Student: The target is a SUF system NifU family Fe-S cluster assembly protein: MVVDLAADDDLYKAIILEHYSRPPHKGPLPEHTHYDEGINPSCGDEIELFIKVDDDVVQEVNFDGVGCSICLASASMLTKLLRGKTVEEAKEFRQAFKDWITVREPEPSPVDLDELEALGGVRNYPVRIKCALLAWETFEGALRKQSVN

The starting design is a 67-residue minibinder: GPPKEYTVYLTKEQMDNLRPDLDIIFYQYSGDREVTVREYEKDGKKYKQYTFKNTKTGNILNIIVEQ

Predicted complex (target, then binder):
């Protein structure tokens, strides 16, 4: 089965632009447990993630930073989509997105990627795949660090 | 069903930052798009509205930018 990523192309563009222009979870979290910074010099992307993990659940996650519209939209989508997931679910979700965006003709993802499907066209611009993944790699990096007590 | 219309508001700074990405975001999904631009004033402020009409679907995406 071939996935038709252009089935509602105009909705996908609106979703990207809404996350880019009005990210609901931007700014530092006063009580974060994990933190990391991610940098993609090729596009000038520099982001921070502030993550509160409680009882093995991603309770809150915010981002801040500067970058291209693709990076900023992806970071915003991360903060929306990972809230409420367990750490293991969030790791699986990240891996599924990474696998899906990095292949030319993807099969359907084993998980529901939700709004991230809007970024699918980025696969046609390999240099910009890094922009789409930066926040997700930063999330993994933050979780590898020891939590703040 | 009837064509759909989406509207997004950007600041001028956000639009300036978006411009290098327009070909990636807007044209990688569709090659059949008409773009019109109009300017207007509301409450003493100037706006520029970019209307992207998808000629295949009839759908419309508006980007409104305060100048």
């Amino acid at each position: 089965m071939v996935v038709d990523l252009a089935a509602d192309d105009d909705l996908y563009k609106a979703i990207i632009l809404e996350h880019y222009s009005r990210p609901p979870h931007k700014g530092p979290l006063p009580e974060h447990t994990h933190y990391d910074e991610g940098i993609n010099p090729s596009c000038g992307d520099e982001i921070e993630l502030f993550i509160k993990v409680d009882d093995d659940v991603v309770q809150e996650v915010n981002f801040d930073g500067v970058g291209c519209s693709i990076c900023l939209a992806s970071a915003s989508m991360l903060t929306k989509l990972l809230r409420g997931k367990t750490v293991e679910e969030a790791k699986e979700f990240r891996q599924a997105f990474k696998d899906w965006i990095t292949v030319r003709e993807p099969e359907p993802s084993p998980v529901d990627l939700d709004e991230l499907e809007a970024l699918g066209g980025v696969r046609n611009y390999p240099v910009r795949i890094k922009c789409a993944l930066l926040a997700w790699e930063t999330f993994e990096g933050a979780l590898r660090k020891q939590s703040v007590n | 069903g009837p064509p759909k219309e989406y509207t997004v508001y950007l600041t001028k700074e956000q639009m300036d930052n978006l411009r290098p990405d327009l070909d990636i975001i807007f044209y990688q999904y569709s090659g059949d798009r008409e773009v019109t631009v109009r300017e207007y004033e509301k409450d003493g402020k100037k706006y520029k509205q970019y209307t992207f009409k998808n000629t295949k679907t009839g759908n419309i995406l508006n980007i409104i930018v305060e100048q």

How does it sit?

Tutor: The structures and outcomes here are all computed, not measured. The binder's helix and sheet lie against the target's helical stretch from D9 to S21. Binder R33, N54, T57 and N59 surround target D10, while V8, L18, L61 and I63 pack on target L17. Binder N17, D21 and I24 reach a neighbouring patch that includes target G67, S69 and R128.

Student: Would Q28P bind more weakly or more strongly than this first reference?

Tutor: More strongly, the prediction says, so it becomes the reference. Neither side chain at this loop position steadily touches the target, though binder V8 gains packing on target A14. Proline may help by stiffening the loop.

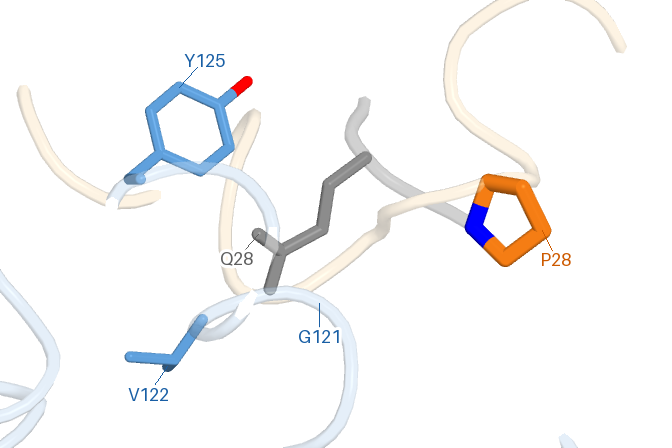
Q28P near target G121, V122 and Y125, with the old side chain gray, the new one orange and target residues blue. Here and below, any dashes link polar atoms that lie close in one sampled model; the text follows the consensus of the predictions, so the two can differ.

Student: What would you anticipate from N17V, D21S, I25W and Y27T?

Tutor: A large predicted decline. Binder W25 touches more of the target, but V17 loses the hydrogen bonds to target Y20 and G67, and S21 loses those to target S69 and the salt bridge with R128. Extra bulk seems a poor substitute for these polar links.

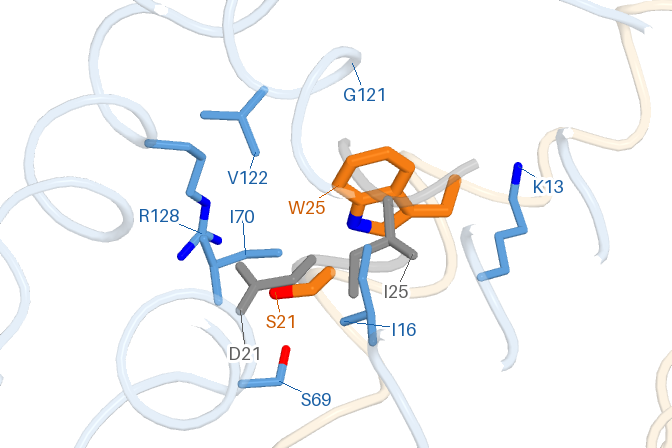
I25W and D21S with target K13, I16, S69, I70 and R128.

Student: How does R33Y affect the bound state?

Tutor: It is essentially unaltered in the model, so the reference stays. Salt bridges with target D9 and D10 give way to a hydrogen bond to D10 and packing on K13, apparently an even trade.

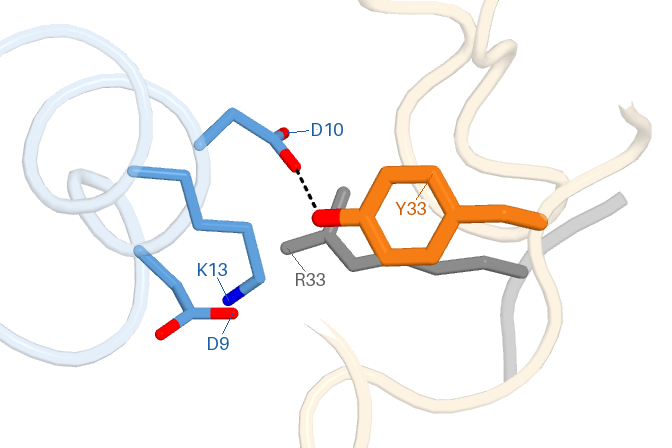
R33Y with target D9, D10 and K13.

Student: Is binding weaker or stronger with T7A, L18H, I25M and Y29V?

Tutor: Much weaker, by prediction. The more polar H18 leaves target L17, V29 no longer reaches target D9, and the unchanged binder N17 loses both hydrogen bonds. No single mutation can be blamed.

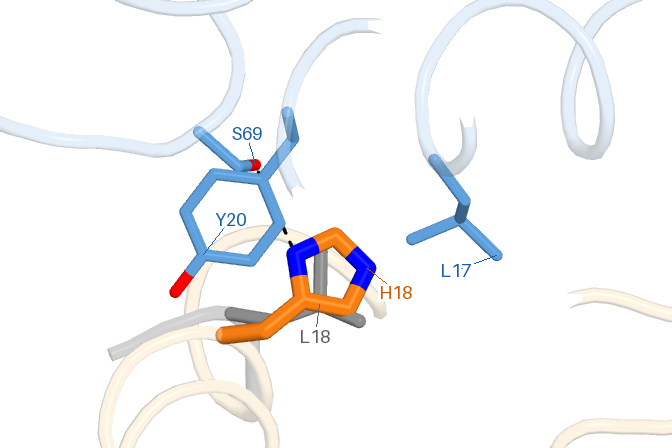
L18H with target L17, Y20 and S69.

Student: What would you expect from V37P?

Tutor: A predicted decline. The position has no steady target contact either way, but proline lacks the backbone NH used in strand pairing and may disturb the sheet. Binder V8 loses some packing, and D32 comes near the like-charged target D10.

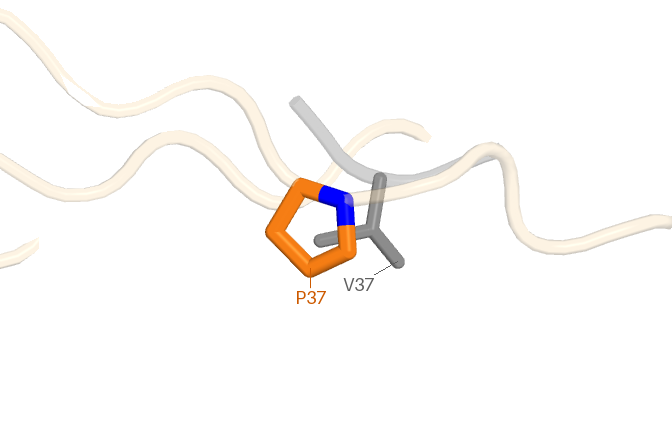
V37P, with no target residue close enough to draw.

Student: What is the impact of Y6W, Q14V, I24R and N54H?

Tutor: The modelled complex is greatly destabilised, and the pose shifts. Binder W6 keeps the tyrosine's contacts, but V14 and H54 lose hydrogen bonds to target Y20, S21 and D10. Binder R24 trades snug packing for a positive charge beside target R128, which probably repels it.

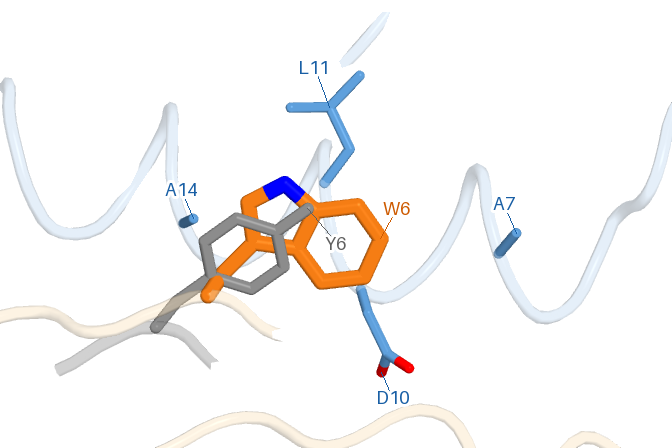
Y6W with target A7, D10, L11 and A14.

Student: Do Y6R, N17D, I24L and I25V weaken or strengthen binding?

Tutor: They are predicted to weaken it greatly. The variant has no reliable placement, so its contacts are unknown. It does remove the ring that covers target L11 and A14, and the amide that bonds to target Y20 and G67.

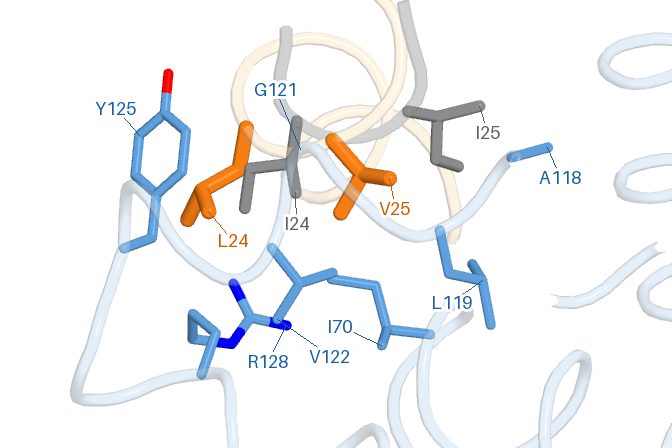
I24L and I25V laid onto the earlier pose, near target I70, V122, Y125 and R128.

Student: Suppose we try L10F, D21F, I24L and R33Q?

Tutor: Expect a steep decline, again without a trustworthy pose. Phenylalanine cannot replace binder D21's bonds to target S69 and R128, though that is only one possible cause.

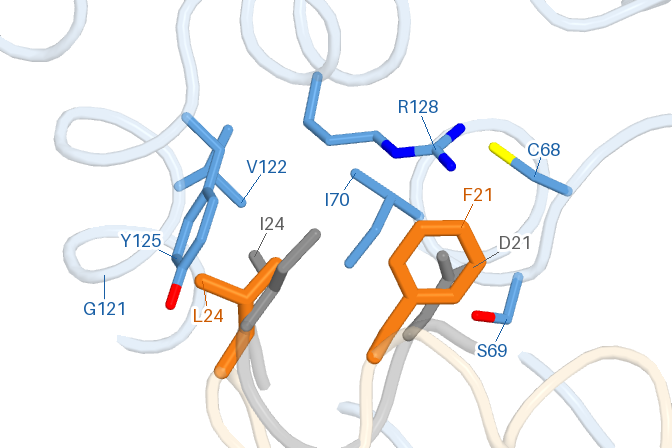
D21F and I24L with target S69, I70, Y125 and R128.

Student: How would you characterise D23P?

Tutor: The computed bound state is about as stable, and the reference stands. Both residues merely graze target Y125, so there is little contact to lose.

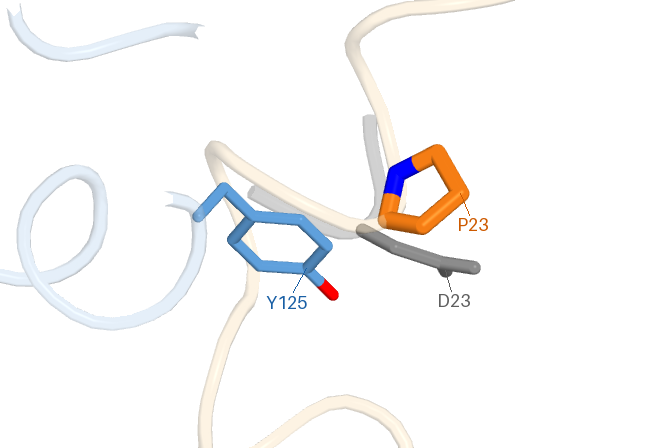
D23P beside target Y125.

Student: Weaker or stronger with V8W, L18Y, I24L and I25R?

Tutor: Far weaker, most likely, as no dependable pose emerges. Binder V8, L18 and I25 normally fit against target I16 and L17, where larger or charged replacements may not be accommodated.

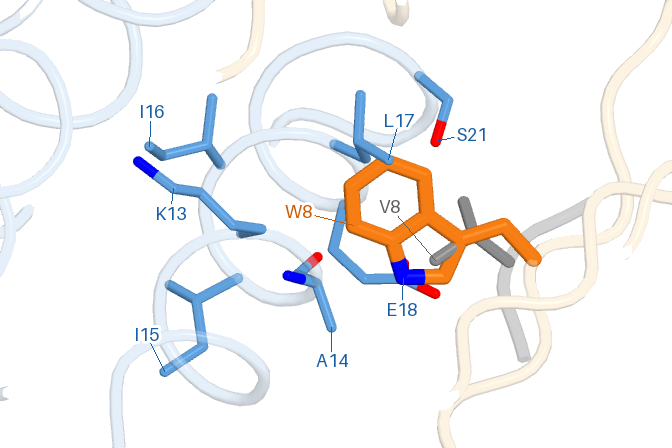
V8W laid onto the earlier pose, near target A14, L17 and E18.

Student: What do you anticipate for T7M, Q14L, Y27M and R33A?

Tutor: A large predicted drop. Binder L14 keeps the backbone bond to target Y20 but lacks glutamine's side-chain bond to target S21. Binder A33 gives up the salt bridges with target D9 and D10 and, unlike tyrosine, offers nothing in return.

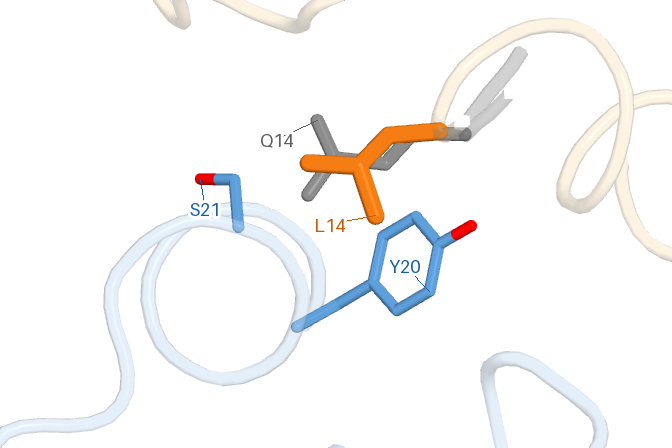
Q14L with target Y20 and S21.

Student: What do Y27G, Y29D, R33Y and V37P do to the bound state?

Tutor: They stabilise it in the model, and this becomes the reference. Binder Y33 hydrogen-bonds to target D10 and packs on D10 and K13, while G27 and D29 give up packing on target N124 and D9. The contacts do not explain the gain. Alone, R33Y is neutral and V37P unfavourable, so the loop changes or the combination may be responsible.

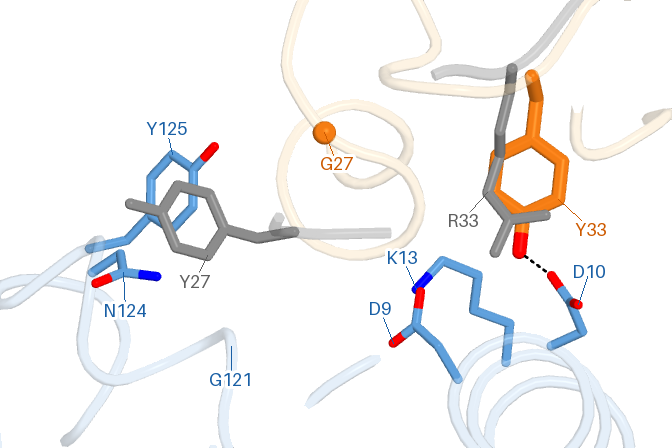
R33Y and Y27G with target D9, D10, K13, N124 and Y125.

Student: Would D23M, I25L, Y33E and N54A bind more weakly or strongly than this new reference?

Tutor: Much more weakly, by prediction. Binder E33 and A54 both lose hydrogen bonds to target D10, and glutamate probably suits that acidic neighbourhood poorly. Backbone bonds from binder positions 23 and 25 to target Y125 and K13 also disappear.

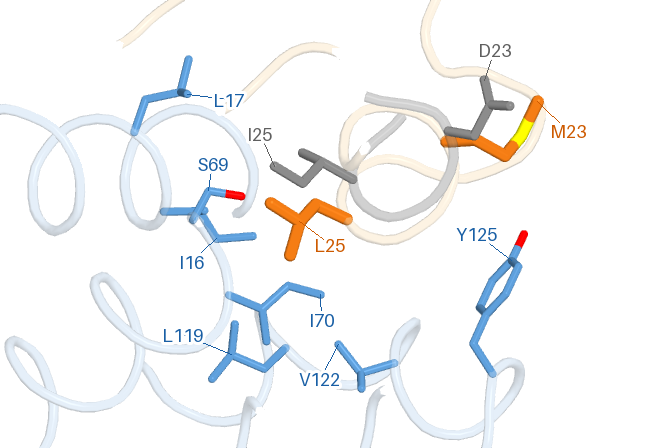
I25L and D23M with target I16, I70 and Y125.

Student: And if we try L10I, Q14K, F26I and L61F?

Tutor: A sharp decline is predicted. Binder I10 loses target Y20 and I26 loses target L17, while F61 keeps leucine's partners and K14 retains the hydrogen bonds. These modest losses only partly explain the drop.

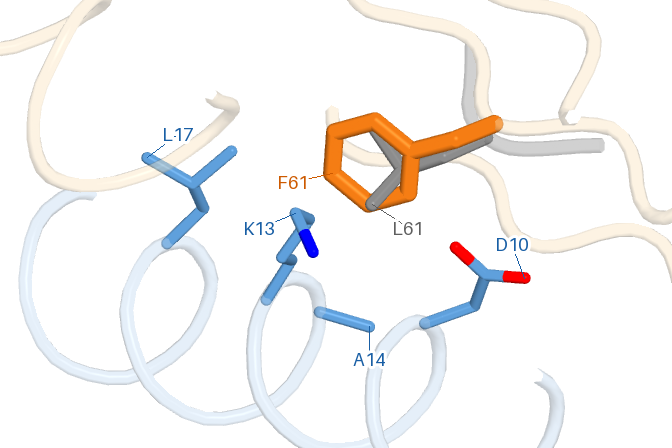
L61F with target D10, K13, A14 and L17.

Student: What effect does Y9D have on the complex?

Tutor: Essentially none is predicted, so it is not carried forward. Tyrosine and aspartate both only brush target S21, suggesting a peripheral position.

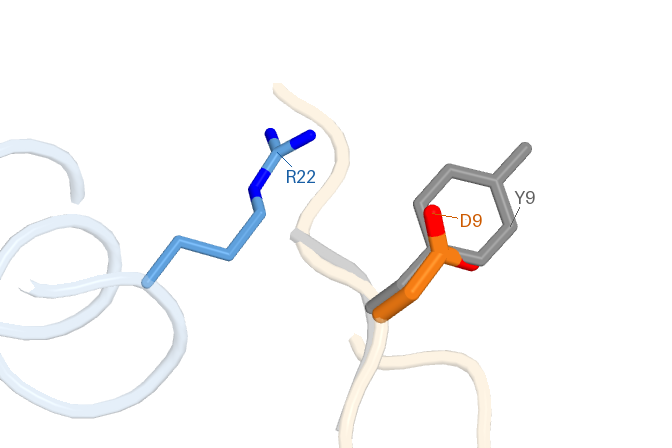
Y9D near target R22.

Student: Is binding weaker or stronger with L18M, D21V, I24E and T57Y?

Tutor: Weaker, most likely, with a shifted pose. Binder E24 takes over the salt bridge to target R128 but loses packing on target I70 and V122. Binder V21 and Y57 lose hydrogen bonds to target S69 and D10, and M18's wider contacts apparently do not compensate.

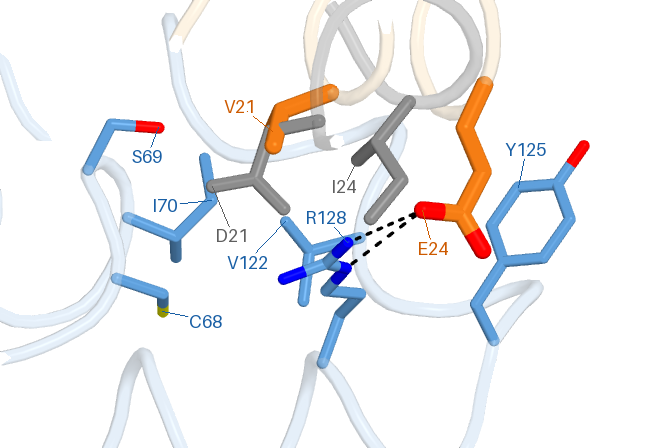
I24E and D21V with target S69, I70, V122, Y125 and R128.

Student: What would you expect from T7K, V8H, Q14Y and I24Q?

Tutor: A large predicted decline, with no credible pose. Polar residues replace binder V8 and I24, which may spoil their hydrophobic packing on target L17, I70 and V122.

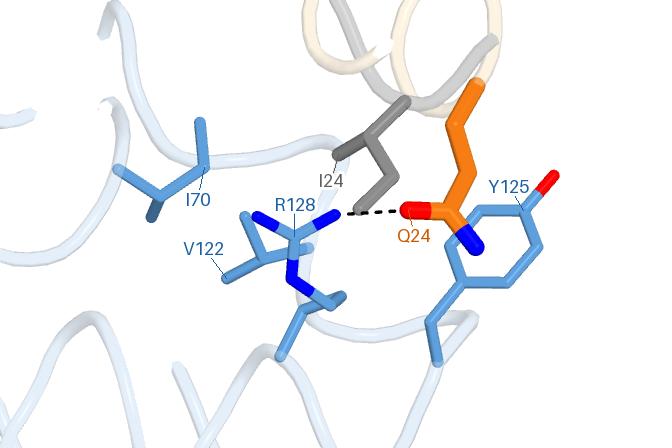
I24Q with target I70, V122, Y125 and R128.

Student: Which design is best overall?

Tutor: The one combining Q28P with Y27G, Y29D, R33Y and V37P. It is predicted to bind better than the start, with a confidently modelled interface.

Its sequence is: GPPKEYTVYLTKEQMDNLRPDLDIIFGPDSGDYEVTPREYEKDGKKYKQYTFKNTKTGNILNIIVEQ

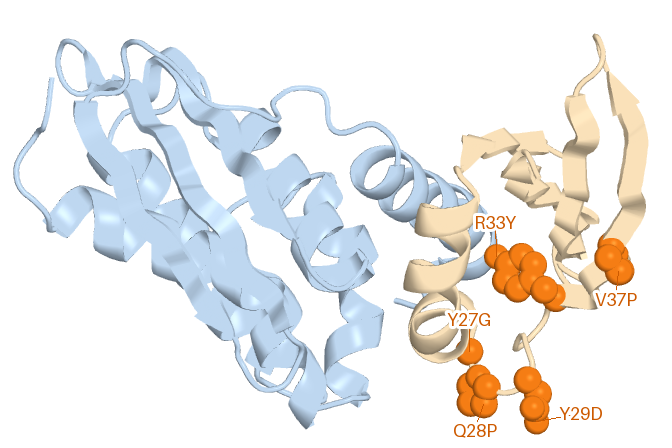
The final complex, with the target pale blue, the binder pale orange and side chains differing from the start as orange spheres.

Student: So what does this target want from a binder?

Tutor: The predictions favor keeping the hydrophobic contacts: binder Y6, V8, L10, L18, I25, F26, L61 and I63 along the target helix, and I24 against target I70, V122 and Y125. They favor hydrogen-bonding side chains at binder Q14 and N17 for target Y20, S21 and G67, and an aspartate at 21 for target S69 and R128. Target D10 is best met by donors: binder N54, T57, N59, and tyrosine or arginine at 33.

They disfavor stripping those polar links, crowding the packed positions, or placing like charges beside target D10 or R128, although these lessons come mostly from grouped mutations. Both steps with predicted gains alter the binder's loop at 27 to 29, which suggests refining that loop while preserving the main contacts.